The target is a Nudix hydrolase domain-containing protein from Hyphomicrobiales.

Target sequence: MTVWRPSQQIRVKVIGLAWRKDQLLAAEVEDDSGRIKGVRPLGGAIEFGESREEALHREFGEELDTDIRIVGPWHLLENIYEHHGATGHEFIFAADIELADASLYERDEIRYCELDETAATARWFGRDRLRDAGIDLYPTGLDKLLSRWRD

Starting minibinder sequence: GYEEIERIAEEYRAALQAIYEEAMAKNAKSGDSLKEQRLQNSMQRYMQKFQKILQRALAELETGDPEEVEAEFELKLTRFKGRFQKQLNKILR

Modelled complex:
């Protein structure tokens, strides 16, 4: 019970894509040894009765204590994956955003707490450098989507 | 120690409940069933996260300085309560 596993429900999530030039803001995801195995943009689940815009505003307010402006068109990813022997299934709405707190763009390392007070670190990542380093960009499919829309 | 962590937890659990009840009462004036459901869902989500914060604090007592663990726990819950209040206020708007 201590290891998180995906529920057998289809989840709907939002992520915000904040850019410092060509670098994407993303939280570090560590493996069991504490090494970075991947990065993920910030966001979270859409709650019942929220629009995707409301959910995205809420997530950034709760985690980074910043307002945002949603600036890009919405993109949709479907992700079916395995984690600890369980199948996860989610839809993710992604949109380009601007952070209202300009100081976040000046920091190379952003330490913050998730809602459950779990410490997390976000940084600005160049996607080419992630690929060269073998560091995954989550959710799966996001890098391919960005290659079609941004590159 | 454990007794102080549990005492702090009960005080903050009661505070979260009071915030929730006030928001529900404000919403009752309009009878907005969608906002009512969102308040309920938010309370359930925040209580689940509260339990995680509590369990981590209890685990940290195994190896940490009790006074530091207690102070950090209360700081985390102070921030957590503030986030909850802000979220419920947004739902009511």
């Amino acid at each position: 019970m201590t290891v998180w596993r995906p529920s057998q429900q289809i989840r709907v999530k939002v992520i915000g894509l904040a850019w410092r030039k060509d670098q994407l803001l993303a939280a570090e995801v560590e493996d069991d040894s504490g090494r970075i195995k991947g990065v993920r943009p910030l966001g979270g689940a859409i709650e019942f009765g929220e629009s995707r815009e409301e959910a995205l505003h809420r997530e950034f307010g709760e985690e980074l204590d910043t307002d945002i402006r949603i600036v890009g068109p919405w993109h949709l990813l479907e992700n079916i994956y395995e984690h600890h022997g369980a199948t996860g299934h989610e839809f993710i709405f992604a949109a380009d955003i601007e952070l209202a707190d300009a100081s976040l763009y000046e920091r190379d390392e952003i330490r913050y707490c998730e809602l459950d007070e779990t410490a997390a670190t976000a940084r600005w990542f160049g996607r080419d450098r992630l690929r060269d380093a073998g560091i995954d960009l989550y959710p799966t499919g996001l890098d391919k989507l960005l290659s079609r829309w941004r590159d | 120690g454990y007794e102080e962590i549990e005492r702090i937890a009960e005080e903050y659990r009661a505070a979260l409940q009071a915030i929730y009840e006030e928001a529900m009462a404000k919403n009752a004036k309009s009878g907005d069933s969608l906002k009512e459901q969102r308040l309920q869902n938010s309370m359930q989500r925040y209580m689940q996260k509260f339990q995680k914060i509590l369990q981590r604090a209890l685990a940290e007592l195994e190896t940490g300085d009790p006074e530091e663990v207690e102070a950090e726990f209360e700081l985390k819950l102070t921030r957590f309560k503030g986030r909850f209040q802000k979220q419920l206020n947004k739902i009511l708007r």

All structures and binding effects described here are computed predictions, not measurements.

The first design carries p.Asn89Ala in helix 3 of the binder, where Asn89 has no stable contact with the target. Under this mutation, the predicted affinity does not move appreciably. Ala89 also stays clear of the target, which probably explains the tolerance, and the starting design is retained.

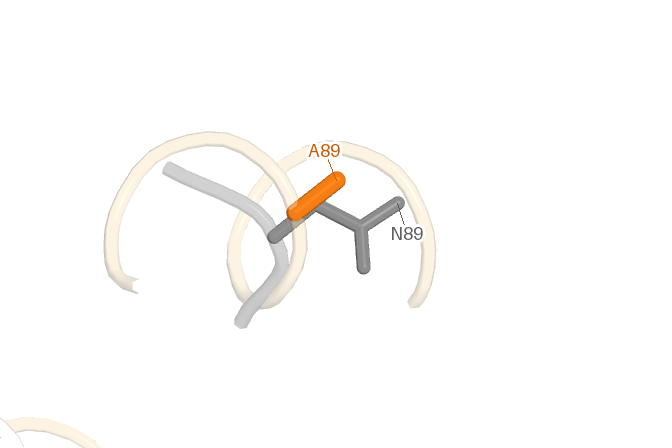
The site of p.Asn89Ala, with the old side chain gray and the new one orange; target residues, blue in close-ups, are too distant to be drawn here. These views use one predicted model apiece and draw its polar contacts as dashes; only those that persist from model to model count as bonds in the text.

In p.Lys49Gln/p.Lys76Tyr, the binder gives up a helix 2 lysine that rests against target Leu115 and Asp116 and a helix 3 lysine that rests against target Glu117. The variant shows far poorer predicted binding and is discarded. No reliable binding arrangement emerges. Removing positive charge beside acidic residues may contribute, as may the bulk of tyrosine, but the two mutations cannot be separated here.

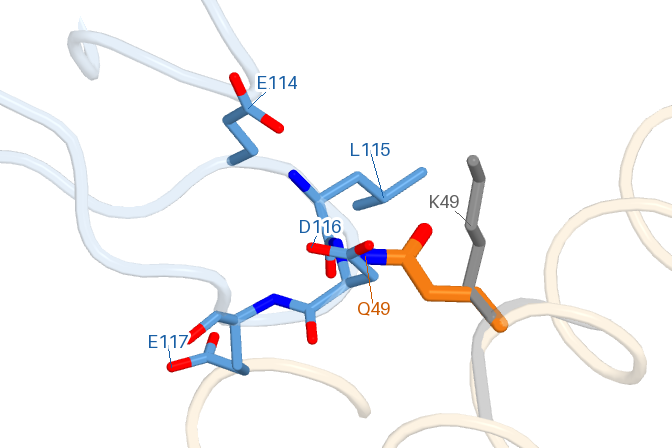
The p.Lys49Gln site, with the variant laid onto the earlier design's pose beside target Glu114 to Glu117.

Binder Gln87, in helix 3, lies against target Arg58. With p.Gln87Met, predicted affinity for the target is roughly maintained. Met87 still touches Arg58 and also reaches target Glu62, so the glutamine amide appears dispensable. The added contact brings no clear advantage, and Gln87 stays.

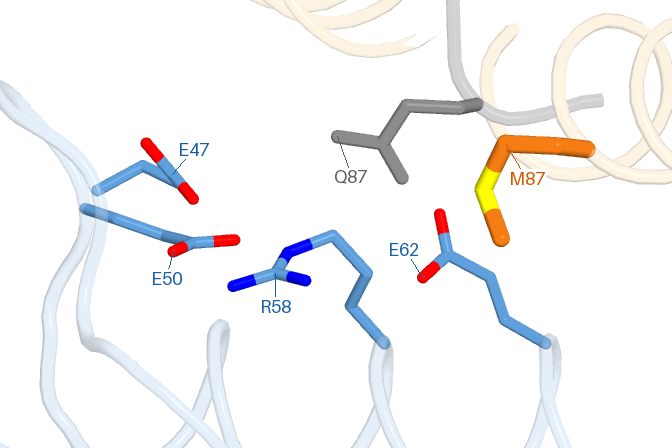
The p.Gln87Met site with target Glu47, Glu50, Arg58 and Glu62.

The mutation p.Arg38Ala shortens a helix 2 side chain that contacts Gly49 in a target loop. The binder bearing it is predicted to hold the target less well than the best design so far. Ala38 makes no lasting contact, and binder Leu34 also loses touch with Gly49. Alanine is probably too short to support this end of the interface, and Arg38 is kept.

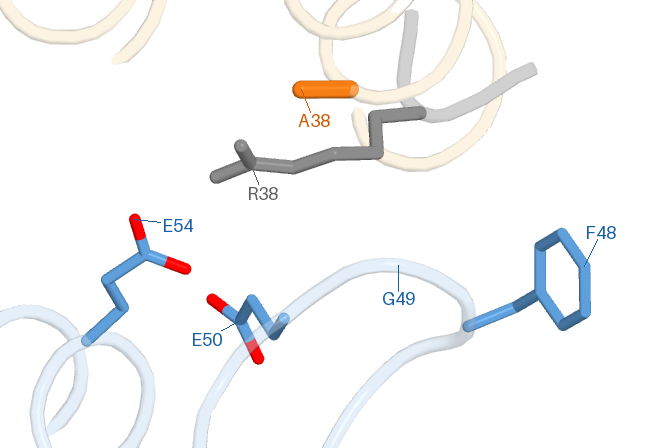
The p.Arg38Ala site with target Phe48, Gly49, Glu50 and Glu54.

The p.Lys90Thr design alters a helix 3 residue that does not consistently touch the target. Compared with the best design so far, its computed binding is judged about equivalent. Thr90 likewise finds no partner. The contact between binder Leu34 and target Gly49 again disappears, this time without evident cost, which suggests that it matters little. The mutation is not adopted.

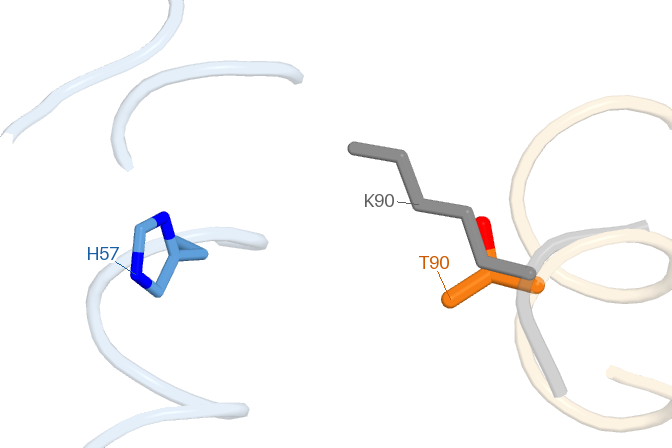
The p.Lys90Thr site with target His57.

Consider p.Arg38Phe/p.Lys76His, which puts rings in place of the binder side chains touching target Gly49 and Glu117, respectively. Relative to the best design so far, predicted affinity is sharply lowered. The complex is too uncertain for contacts to be assigned. Long, flexible cations may suit these acidic surroundings better than rigid, largely neutral rings, although neither mutation can be blamed alone. Both are dropped.

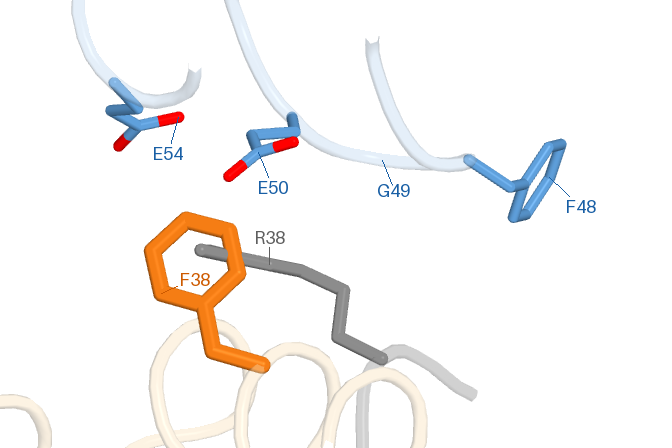
The p.Arg38Phe site with target Phe48, Gly49, Glu50 and Glu54.

The pair p.Arg45Glu/p.Lys52Arg lies in helix 2. Binder Arg45 leans on target Glu47 and forms salt bridges with Glu47 and Glu62, despite the like charge of target Arg58 nearby, while binder Lys52 touches target Asp116. Under these mutations, predicted affinity moves steeply downward, and the design is set aside. The binder cannot be placed reliably. Repulsion between the new glutamate and the target glutamates is a plausible cause, though its effect is not isolated.

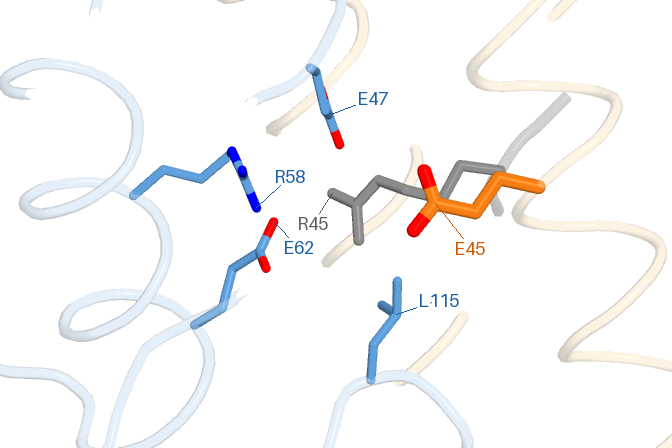
The p.Arg45Glu site with target Glu47, Arg58, Glu62 and Leu115.

The p.Gln37Val/p.Arg83Lys design changes both contacting helices. Binder Gln37 sits against target Phe48, while binder Arg83 hydrogen-bonds to the backbone of target Glu114, touches Leu115 and forms a salt bridge with Glu117. The variant shows better predicted binding and becomes the best design so far. Val37 keeps the Phe48 contact. Lys83 stays against Leu115 but trades the arginine's polar contacts for a hydrogen bond to the backbone of target Glu62, and binder Leu34 leaves target Gly49. The gain could reflect a more hydrophobic partner for the aromatic ring, the new hydrogen bond, or both.

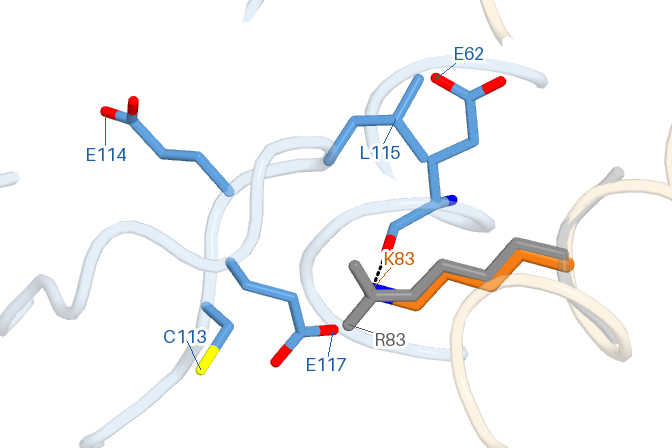
The p.Arg83Lys site with target Glu62, Cys113, Glu114, Leu115 and Glu117.

On this new background, p.Lys76Ile replaces the binder lysine lying against target Glu117. Predicted affinity for the target worsens. Ile76 still touches Glu117, but binder Arg56 loses its salt bridge with target Asp116. Contact alone thus seems insufficient at position 76, where a flexible, positive side chain probably complements the acidic surface better. Lys76 is retained.

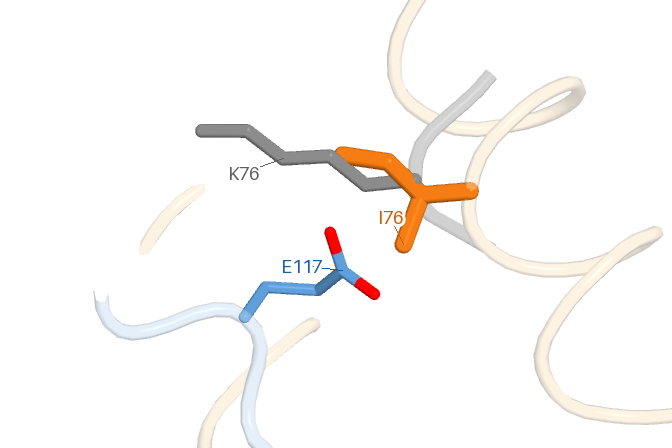
The p.Lys76Ile site with target Glu117.

In helix 2, p.Asn41Ile/p.Arg45Trp replaces an asparagine that only grazes target Phe48 and the arginine that bridges target Glu47 and Glu62. The resulting binder is predicted to hold the target far less well than the best design so far. Its position on the target is unresolved. Tryptophan is bulky and cannot form salt bridges, which may explain the loss, but a contribution from Ile41 cannot be excluded. Neither mutation is kept.

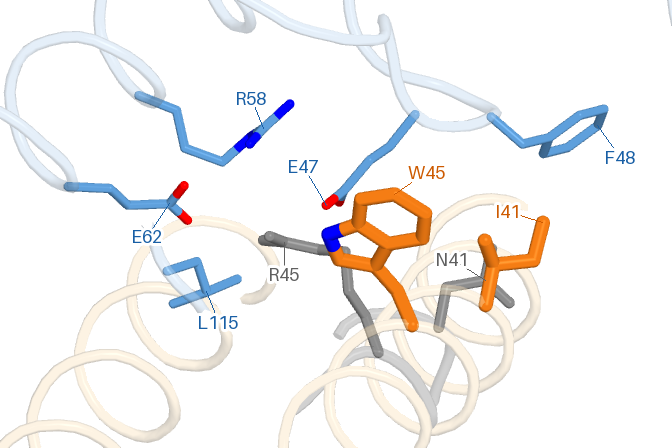
The p.Asn41Ile/p.Arg45Trp sites with target Glu47, Phe48, Arg58, Glu62 and Leu115.

The p.Phe80Met design removes a helix 3 aromatic ring that presses against target Leu115. Set against the best design so far, its computed binding is judged much worse. Met80 has no persistent target contact. Target Asp116 also loses its contact with binder Lys49 and both its backbone hydrogen bond and its salt bridge with binder Arg56. The rigid ring, which is kept, may therefore help seat this target loop against helix 2.

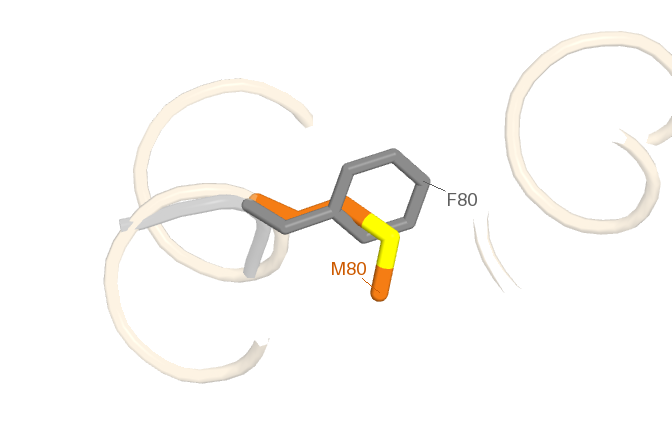
The p.Phe80Met site, with the old binder laid onto the new pose and no target residue near enough to be drawn.

Consider p.Ile19Leu/p.Lys49Ala. Binder Ile19, in helix 1, has no stable target contact, whereas binder Lys49 lies along target Leu115 and Asp116. Predicted affinity is neither clearly raised nor lowered, and the pair is not carried forward. Leu19 remains outside the interface and Ala49 preserves both contacts, while binder Arg45 gains a contact with Leu115 and binder Lys83 loses its own. Position 49 seems able to do without its charge and length.

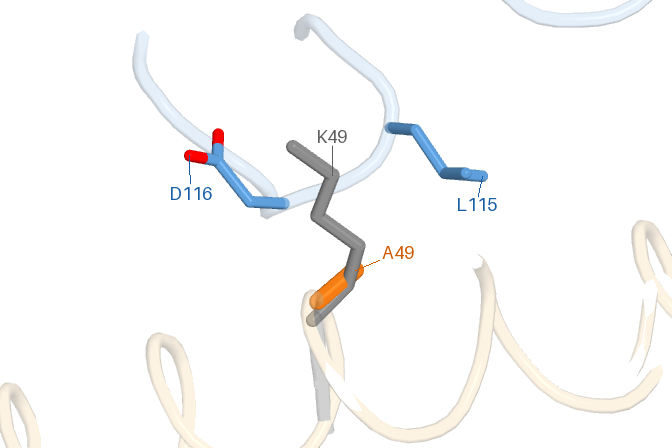
The p.Lys49Ala site with target Leu115 and Asp116.

Binder Arg79, in helix 3, forms a salt bridge with Glu117 on a target strand. Under p.Arg79Leu, predicted affinity moves far downward. Leu79 fails to engage the target, and the salt bridge between binder Arg56 and target Asp116 is also lost. The charge pair at position 79 probably helps secure this whole acidic segment, and the arginine stays.

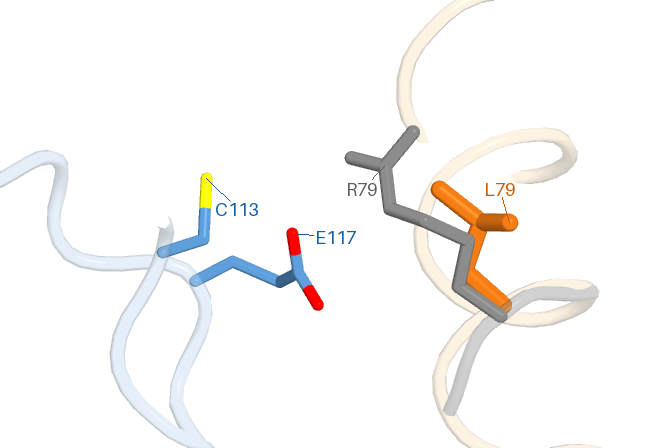
The p.Arg79Leu site with target Cys113 and Glu117.

The mutation p.Arg45Lys changes the binder residue that pairs with target Glu47 and Glu62 close to target Arg58. The variant shows essentially unchanged predicted binding and is not adopted. Lys45 forms the same salt bridges and remains near Arg58. Together with the designs containing glutamate or tryptophan here, this suggests that positive charge matters more than the particular shape of arginine.

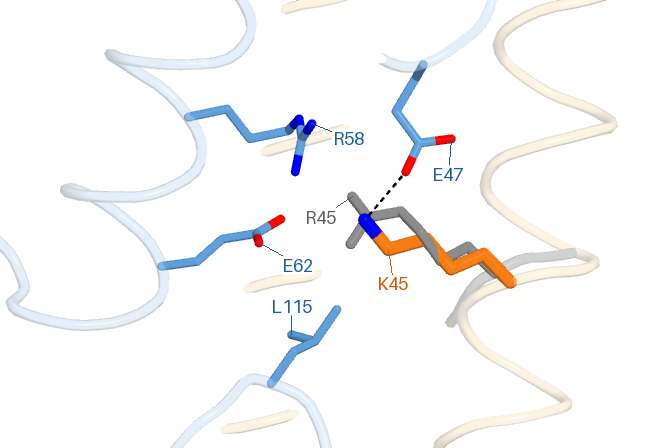
The p.Arg45Lys site with target Glu47, Arg58, Glu62 and Leu115.

The p.Asn41Val design alters only the helix 2 asparagine that brushes target Phe48. Predicted affinity for the target improves, making this the best design so far. Val41 now packs against Phe48, and binder Arg45 gains a salt bridge with target Glu59. Lying one helical turn from binder Val37, the new valine probably extends a small hydrophobic patch that suits the aromatic ring.

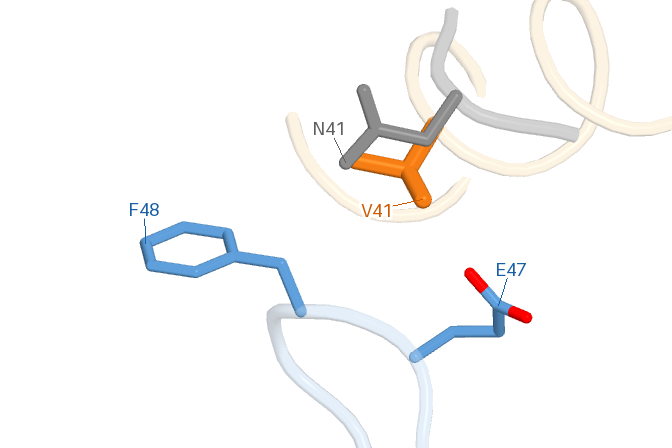
The p.Asn41Val site with target Glu47 and Phe48.

The pair p.Lys83Asn/p.Gln87Glu falls in helix 3, where Lys83 hydrogen-bonds to the backbone of target Glu62 and touches target Leu115, and Gln87 meets target Arg58. The binder bearing it is predicted to hold the target much more weakly than the best design so far. Asn83 scarcely reaches Leu115, and Glu87 sits near the like charge of Glu62. Binder Arg45 loses its salt bridge with target Glu59, and binder Tyr46 its hydrogen bond to Glu62. A more negative binder surface probably disturbs this network, though each mutation's share is unknown. Both are discarded.

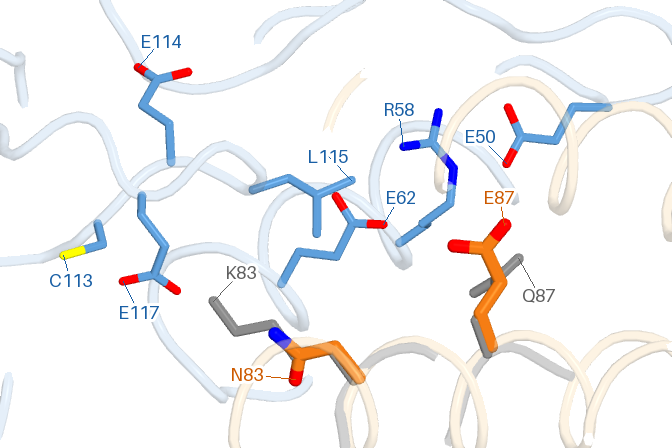
The p.Lys83Asn/p.Gln87Glu sites with target residues including Arg58, Glu62, Leu115 and Glu117.

The p.Val41Gln design places a longer, polar side chain where the binder's valine meets target Phe48. Compared with the best design so far, its computed binding is judged worse. Gln41 still lies against Phe48, so the contacts alone do not explain the decline. Valine outperforms both asparagine and glutamine here, consistent with a preference for a compact nonpolar group, and it is retained.

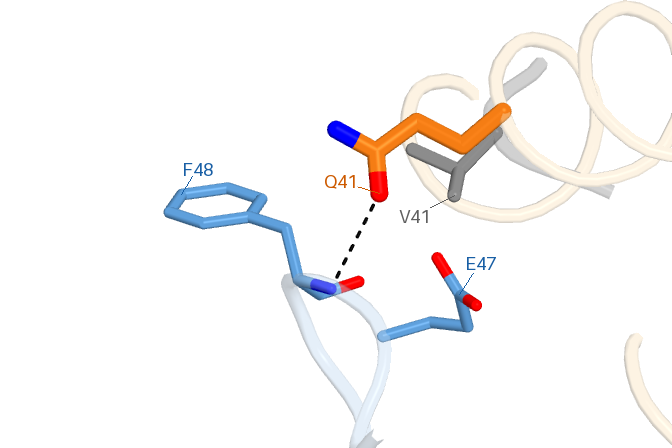
The p.Val41Gln site with target Glu47 and Phe48.

Consider p.Lys49Ala/p.Lys90Met, which replaces one binder lysine touching target Leu115 and Asp116 and another with no regular partner. Relative to the best design so far, predicted affinity is neither noticeably raised nor lowered. Ala49 keeps both contacts, and Met90 makes no lasting one. Binder Arg45 now rests against target Arg58 and Leu115, while binder Lys83 leaves Leu115. Both mutated positions again appear tolerant, and neither change is adopted.

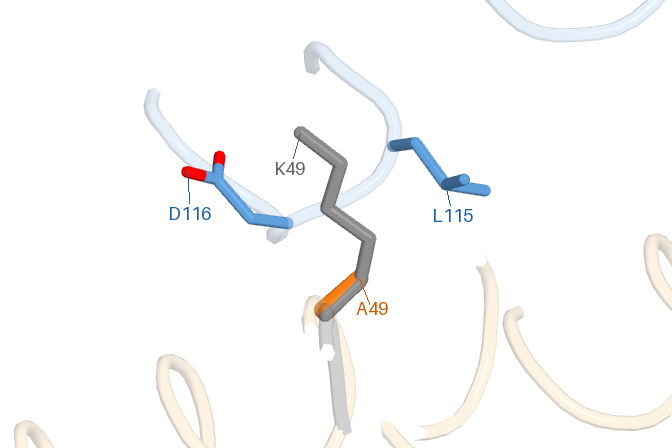
The p.Lys49Ala site in this design, with target Leu115 and Asp116.

The best design overall carries p.Gln37Val/p.Asn41Val/p.Arg83Lys. It is predicted to bind far better than the starting design, and its interface is modelled with confidence.

Final sequence: GYEEIERIAEEYRAALQAIYEEAMAKNAKSGDSLKEVRLQVSMQRYMQKFQKILQRALAELETGDPEEVEAEFELKLTRFKGKFQKQLNKILR

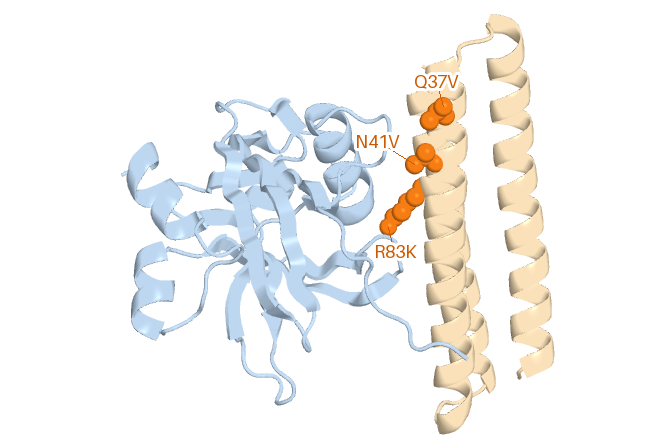
The whole final complex, with the target pale blue, the binder pale orange and the side chains that differ from the start as orange spheres.

The predictions favor a binder whose helices 2 and 3 present positive charge to this largely acidic site, with nonpolar side chains facing target Phe48 and Leu115. At Phe48, they favor valine at binder position 41 and possibly at 37, since Val37 is tested only together with Lys83. At Leu115, they strongly favor binder Phe80 over methionine.

Among the charged binder positions, 79 favors arginine paired with target Glu117, and 76 favors lysine beside the same residue. Position 45 accepts arginine or lysine to bridge target Glu47 and Glu62. Position 38 favors the long arginine, which touches target Gly49 and, in the final complex, pairs with target Glu54. Binder Tyr46 and Lys83 hydrogen-bond to target Glu62, binder Arg56 holds target Asp116 and Thr118, and binder Lys86 pairs with target Asp65, although none of these is mutated on its own.

Binder positions 19, 49, 89 and 90 appear tolerant, and 87 accepts methionine, all without predicted gain. The predictions argue against truncating Arg38, placing an amide side chain at 41, removing the ring at 80, or exchanging the cations at 76 and 79 for hydrophobic residues. With less certainty, because the evidence comes from paired mutations, they also disfavor glutamate or tryptophan at 45 and the combination of asparagine at 83 with glutamate at 87.